Side-chain substitutions in a minibinder against a putative transcriptional regulator

A tyrosine on a helix of the target, a putative transcriptional regulator from Methanosarcinaceae, is the landmark of this binding site. Histidines and serines accompany it, and nearby strands and a loop offer a second, largely polar surface. The binder is a 74-residue miniprotein. All structures and binding effects described here come from computation, and none has been measured in a laboratory.

Target sequence: MSGKERLLEPEPYILPDMVMQKVHESMQENVTGLVDLFKVLSDPIRIHILKALEVQELCVCVLVEITDYKHSALSYHLKLLKGAGLVESTRNKNFQMYYLTDLGRSLLKNIESTFNQ

Starting binder: MLTEKDKELMKKYAKKSYEKYLKGLPTAQTFQDEGTWFAEYDEEYGVALVEFYDNEGDYVDELFFNEEELKALL

Backbone model:
Amino acid sequence: MSGKERLLEPEPYILPDMVMQKVHESMQENVTGLVDLFKVLSDPIRIHILKALEVQELCVCVLVEITDYKHSALSYHLKLLKGAGLVESTRNKNFQMYYLTDLGRSLLKNIESTFNQ
Amino acid sequence: MLTEKDKELMKKYAKKSYEKYLKGLPTAQTFQDEGTWFAEYDEEYGVALVEFYDNEGDYVDELFFNEEELKALL
């Protein structure tokens, strides 16, 4: 048995107990809402809809005219964005008008400042 | 506002759009039944949309149906 070929194990990296507790507490934070929000944002069509609504509230009819997407696809994306709290709607006579919520506007502004610097 | 009768019509028209899809036909349809109903199945997302407009032409509401719900209607 050649014990000389066994390498010495490095010392374990040790954090002070208070730091370990803070790391534990940070990892215990509920992130489900944040993850769901990023899942909704992980689609170029939904990002484009948000950018359009940043300029002007719109109905599905206008989105259909300016894009190549089907009415059903745009309506479905708007439903997902609304369910995530990024857009809301109001009725204006014959039209369901969509607009950014405060959350949706703030999120888009932060994304633009972070990634377009 | 959708009544229970309106919701039953939503199911009927969602089923019709899905049946069109299963036959390889265009799925967008308009129906007249005390107002205007628009139905379309989107194969990319696996959902049917049904929209309802009242007799004045005003938007009332819409429902989405996923494939599990659509298959249950067949």

The landmark is target Y76, which meets binder Y45, V47 and F64. Binder strands 2 and 3 also contact target H71 and S72, while a binder loop reaches toward target R91, K93 and Q96. Each mutant is made from, and compared with, the working design, meaning the best so far. Substitutions are always in the binder and are discarded unless described as kept.

1. E62D is predicted to be harmless. On strand 4, the glutamate only grazes target Y98, and the shorter aspartate grazes Q96 instead. Elsewhere, binder D58 gains a hydrogen bond to the backbone of target N94, while binder E43 loses its salt bridge to K70. Side-chain length seems to matter little for an acid this peripheral.

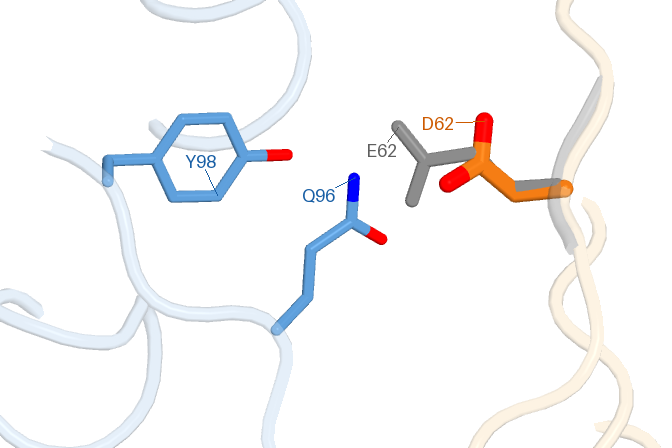
E62D near target Q96 and Y98, with the old side chain in gray, the new one in orange and target residues in blue. The close-ups each come from a single predicted structure, whose polar contacts are dashed; only those that persist from model to model count as bonds in the text.

2. Y59F leaves predicted affinity about the same. Like the tyrosine, the phenylalanine in this loop lies against target Q96 and makes a backbone hydrogen bond to R91. The hydroxyl therefore appears dispensable here. The salt bridge from binder E43 to target K70 again disappears at no evident cost.

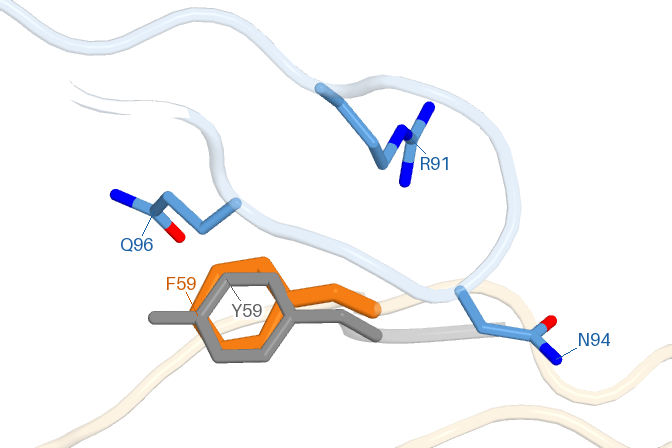
Y59F with target R91, N94 and Q96.

3. Y59S is predicted to be harmful. The mutant cannot be placed reliably on the target, so its contacts are unknown. Serine retains a hydroxyl but lacks the ring that rests on target Q96. Together with the phenylalanine result, this suggests that the broad aromatic surface is the useful part.

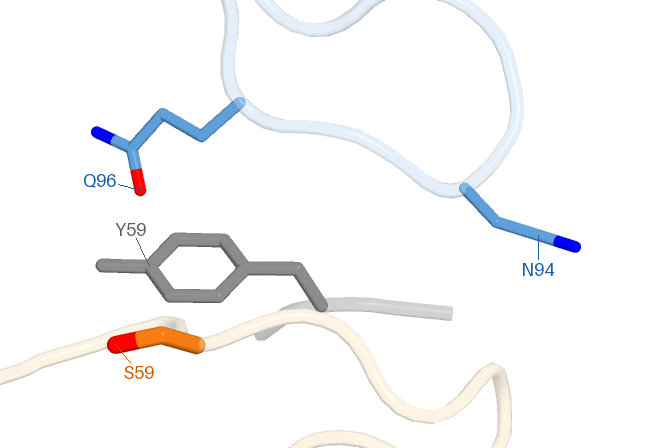
Y59S with target N94 and Q96.

4. Y53F is expected neither to help nor to hurt. Both rings, projecting from strand 3, only brush target N94. The hydroxyl has no steady partner on the target, which probably explains why removing it changes so little.

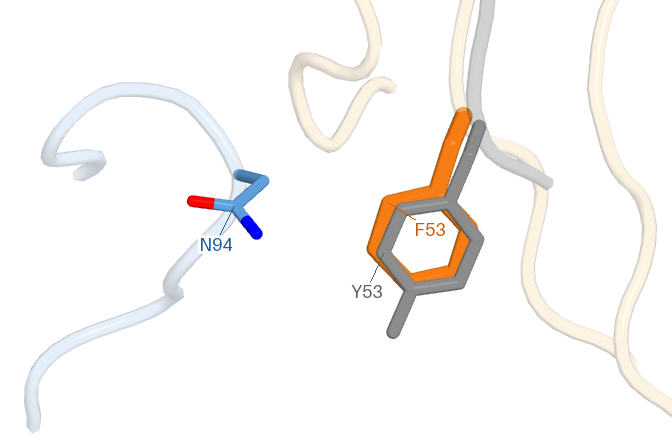
Y53F beside target N94.

5. E62I is predicted to be harmless. A faint contact with target Y98 gives way to an equally faint one with S75. Other contacts shuffle, with binder D42 replacing E43 in a salt bridge to target K70, for example. Position 62 apparently does not need its negative charge.

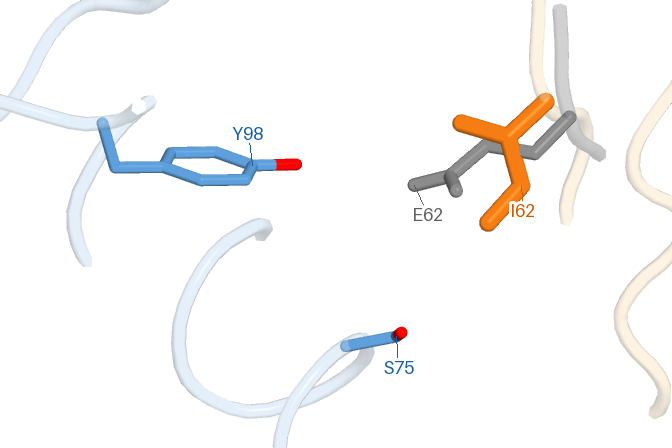
E62I with target S75 and Y98.

6. With F64M, predicted affinity is essentially unchanged. Methionine on strand 4 covers target S75, Y76 and K79 just as phenylalanine does, and binder D42 picks up a salt bridge to K70. A flexible, nonpolar side chain of similar size seems able to stand in for this ring.

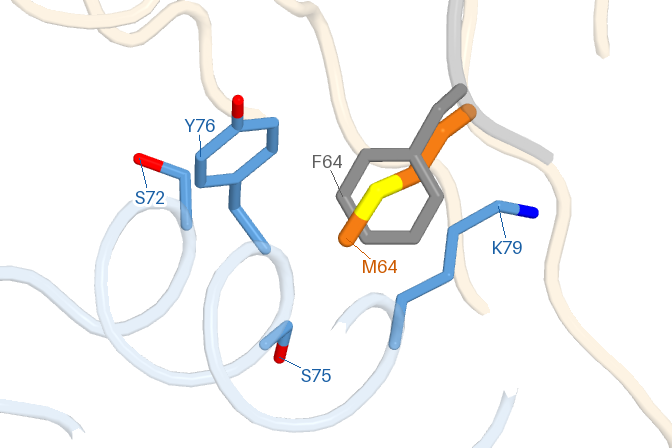
F64M with target S72, S75, Y76 and K79.

7. F38L is predicted to destabilize the complex. The phenylalanine on strand 2 rests against target H71, whereas the leucine mutant yields no dependable binding arrangement. Leucine is also hydrophobic, but it is shorter and branched. The histidine ring may need a flat aromatic partner.

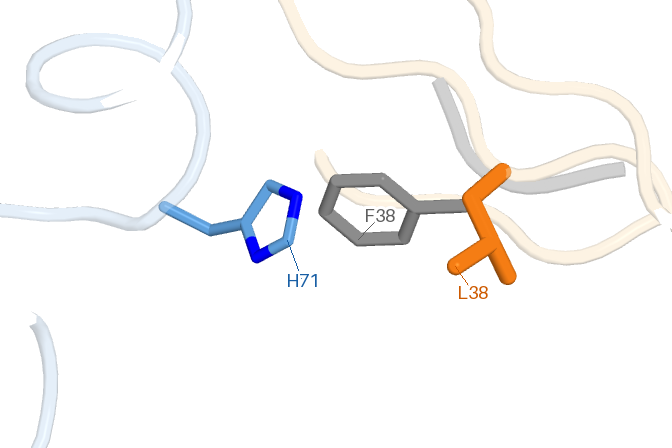
F38L beside target H71.

8. Y53W is predicted to stabilize the complex. Where tyrosine only skims target N94, tryptophan presses against it and hydrogen-bonds to its backbone. Binder Y59 also gains contact with N94 and a hydrogen bond to Q96. The larger indole, with its NH donor, plausibly bridges a gap that tyrosine and phenylalanine leave open. Y53W is kept in the working design.

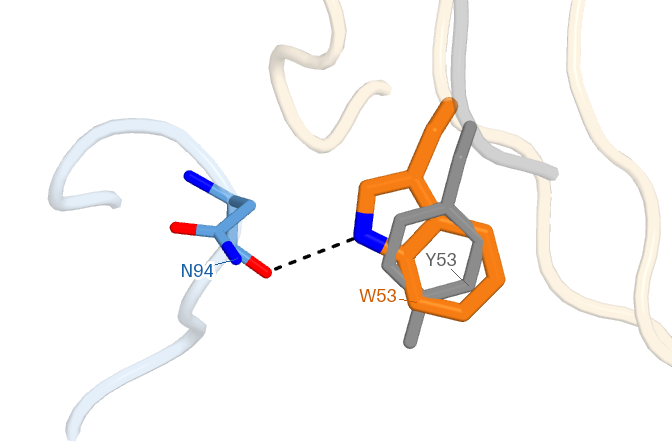
Y53W beside target N94.

9. V47L and W53G together are expected to hurt. Leucine on strand 3 maintains valine's contact with target Y76, but glycine gives up both the packing and the hydrogen bond at N94. Other contacts go too, including that of binder Y59 with target R91. Losing the indole is the likelier cause, although the leucine is not tested alone.

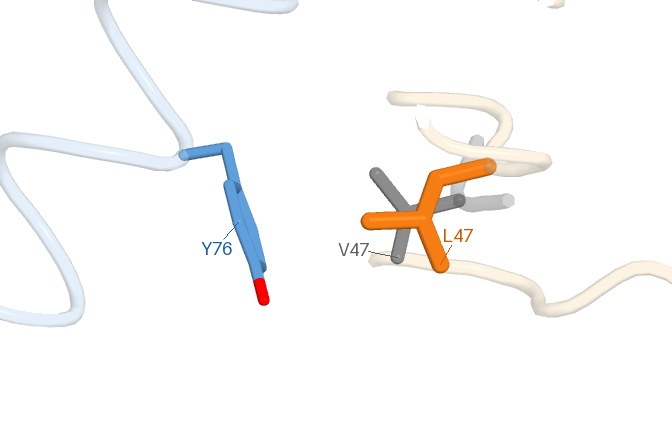
V47L beside target Y76.

10. G57Y combined with E62Q gives higher predicted affinity. The loop glycine hardly reaches target K93 and N94, while tyrosine settles against N94. Glutamine remains as marginal to S75 and Y98 as glutamate, and binder Y59 loses its hydrogen bond to target Q96. The added ring is a plausible source of the gain, but the pair cannot be separated. Both substitutions are kept.

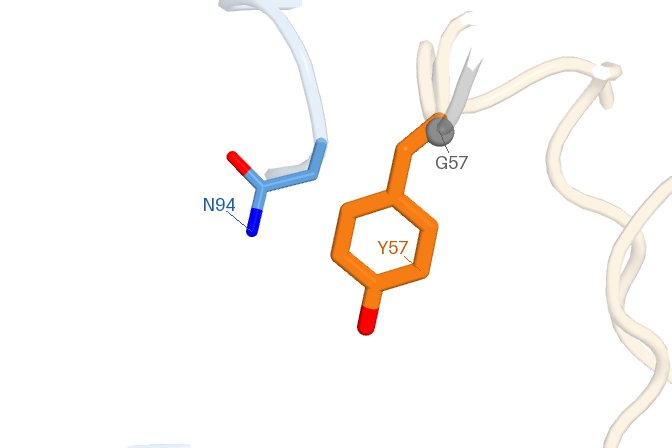
G57Y beside target N94.

11. Y41K with Y57P is predicted to be very harmful. No trustworthy complex emerges. In the working design, Y41 on strand 2 makes a backbone hydrogen bond to target K70, and Y57 covers N94. Proline removes that ring and constrains the loop, while lysine could disturb strand 2 or add positive charge near K70. Either substitution might be responsible.

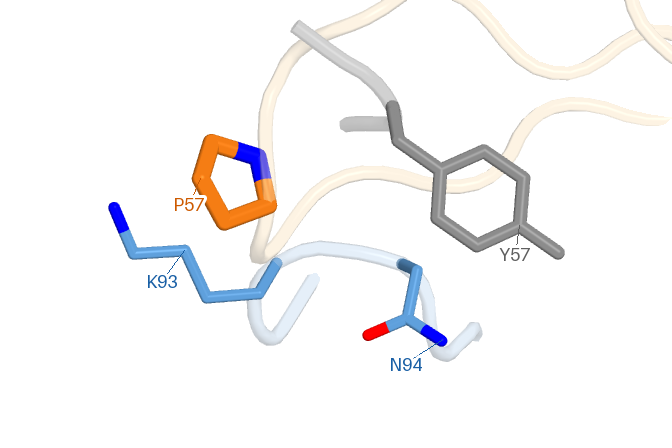
Y57P with target K93 and N94, the mutant laid onto the earlier design's pose.

12. D42A is expected to help. The aspartate on strand 2 touches target K70 and A73 and hydrogen-bonds to S72 and the A73 backbone. Alanine simply sits against S72, so the contacts alone do not explain the gain. Perhaps the space is tight, or stripping water from a carboxylate costs more than its hydrogen bonds repay. D42A joins the working design.

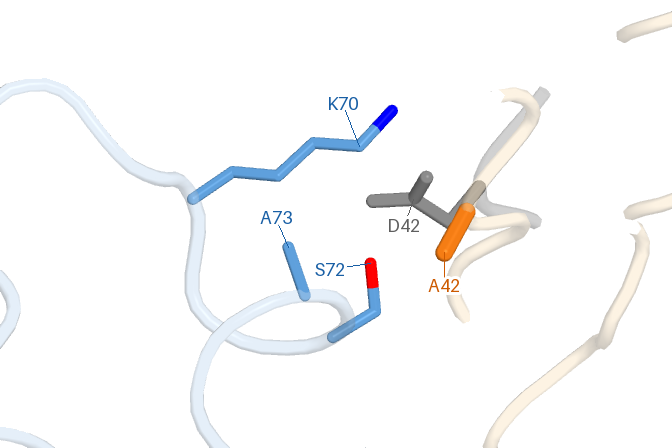
D42A with target K70, S72 and A73.

13. D61V lowers predicted affinity. The aspartate on strand 4 is only just within reach of target R91, and valine has no lasting target contact. Binder W53 loses its hold on N94 and binder Y59 its packing against R91; new contacts, including a salt bridge from binder D54 to R91, do not compensate. The acid may help align this region through attraction to the arginine.

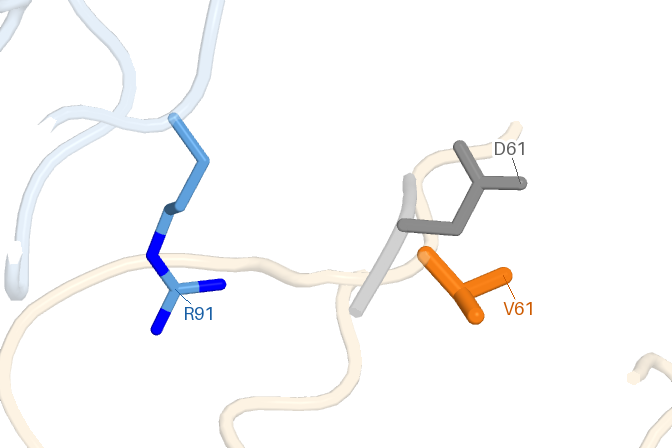
D61V near target R91.

14. D58K plus Q62F is predicted to be harmful. Before and after, position 58 lightly touches target K93 and N94, and position 62 lightly touches Q96 and Y98. These contacts offer no explanation. Reversing a charge near K93 could cause repulsion, but the bulky phenylalanine may also contribute.

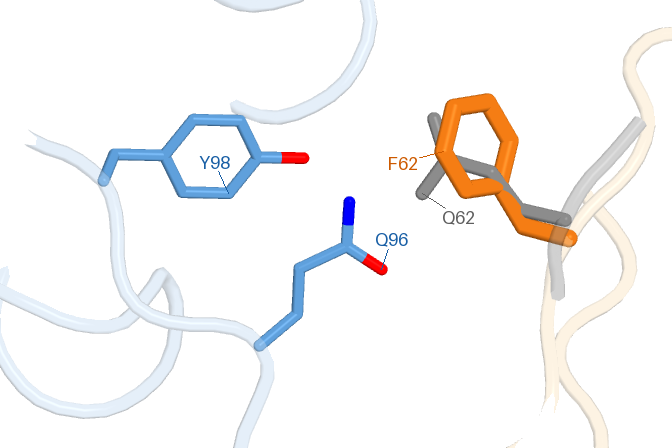
Q62F with target Q96 and Y98.

15. A42V and Y45W are predicted to destabilize the complex strongly. Valine touches target A73 as well as S72. Tryptophan still meets Y76 and H77, but lacks the loop tyrosine's contact with A73 and hydrogen bond to H77. Backbone hydrogen bonds also break between binder E40 and target S72, and between binder Y41 and target K70. Extra bulk at either position may displace strand 2.

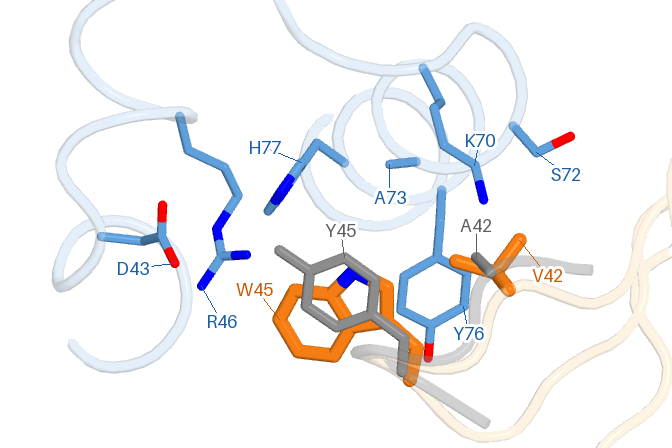
Y45W and A42V with target D43, R46, K70, S72, A73, Y76 and H77.

16. With A42Q, predicted affinity is much lower. Glutamine hydrogen-bonds to target S72 and reaches A73, yet binder E40 and Y41 lose the same backbone hydrogen bonds as in the previous mutant. Here position 42 alone is responsible. Aspartate, valine and glutamine all fit the inference that little room is available: a larger side chain can gain contacts of its own while spoiling the overall fit.

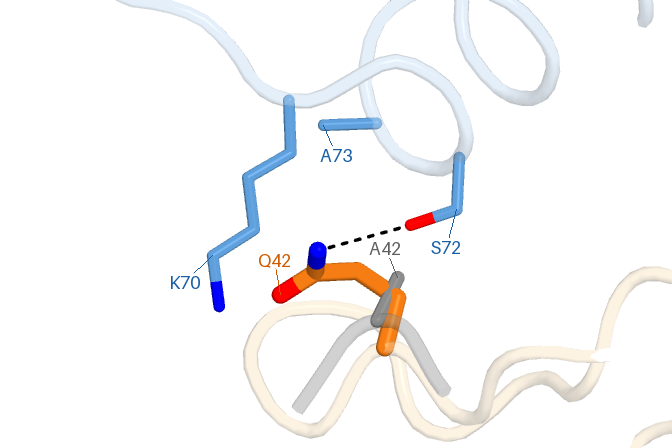
A42Q with target K70, S72 and A73.

17. D61H with F64Q is expected to hurt greatly. The mutant has no reliable placement on the target. It lacks the acid near target R91 and puts a polar amide where phenylalanine covers S75, Y76 and K79. Since methionine is tolerated at 64, lost hydrophobicity is a reasonable suspect, but so is the lost charge at 61.

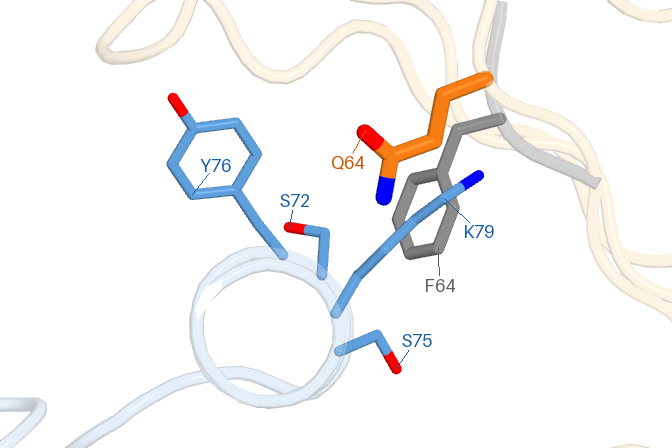
F64Q with target S72, S75, Y76 and K79.

18. Y59K with D61G is predicted to be severely harmful. Tyrosine lies across target R91, N94 and Q96, with hydrogen bonds to Q96 and the K93 backbone; lysine merely grazes R91. Glycine loses the aspartate's slight contact with R91, and hydrogen bonds from binder W53 to N94 and binder V60 to R91 vanish. Removing a ring and an acid while adding positive charge probably suits this basic patch poorly, though each substitution's share is unknown.

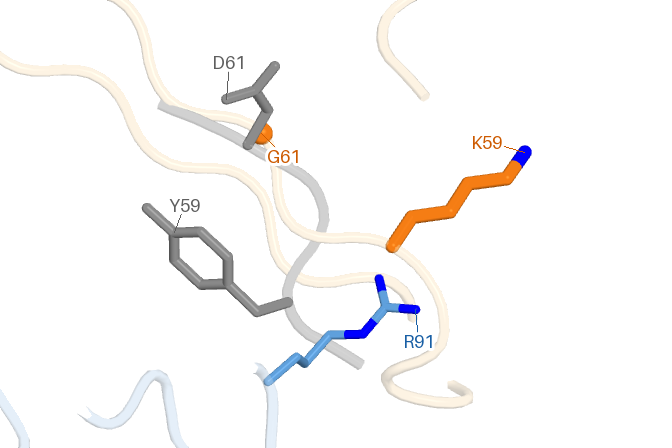
Y59K and D61G near target R91, the old binder laid onto the new pose.

The best design overall is the mutant from paragraph 12, carrying D42A, Y53W, G57Y and E62Q. Its predicted affinity is far higher than that of the starting binder, and its interface is modelled with confidence.

Final binder: MLTEKDKELMKKYAKKSYEKYLKGLPTAQTFQDEGTWFAEYAEEYGVALVEFWDNEYDYVDQLFFNEEELKALL

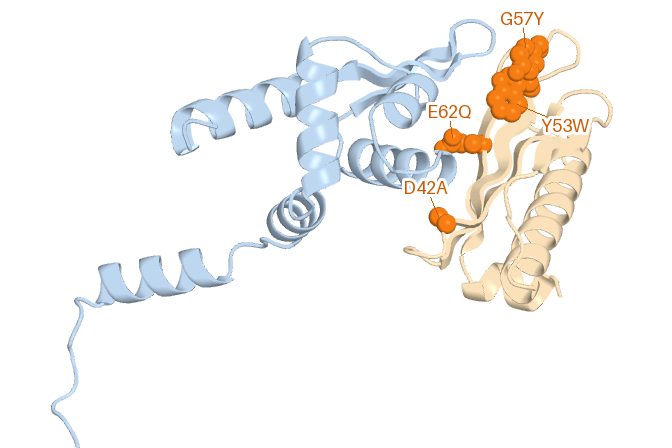
The final complex, with the target in pale blue, the binder in pale orange and side chains that differ from the start as orange spheres.

Along the target's helix, the predictions favor a close fit. Binder F38 supplies an aromatic partner for target H71, which binder E51 hydrogen-bonds. Binder E40 and Y41 hydrogen-bond to target S72 and K70, respectively, and this arrangement does best with a small alanine at 42. Binder Y45, V47 and a large nonpolar residue at 64, phenylalanine or methionine, surround target Y76, with Y45 also bonding to H77.

Around target R91 to Q96, the predictions favor aromatic binder side chains: tryptophan at 53, a ring at 59 and, less certainly, tyrosine at 57. They also favor retaining aspartate at 61, whereas 62 accepts several side chains. They argue against bulk at 42, leucine at 38 and loss of the ring at 59. Paired substitutions add more tentative warnings against a polar residue at 64, proline at 57 and positive charge facing target R91 and K93.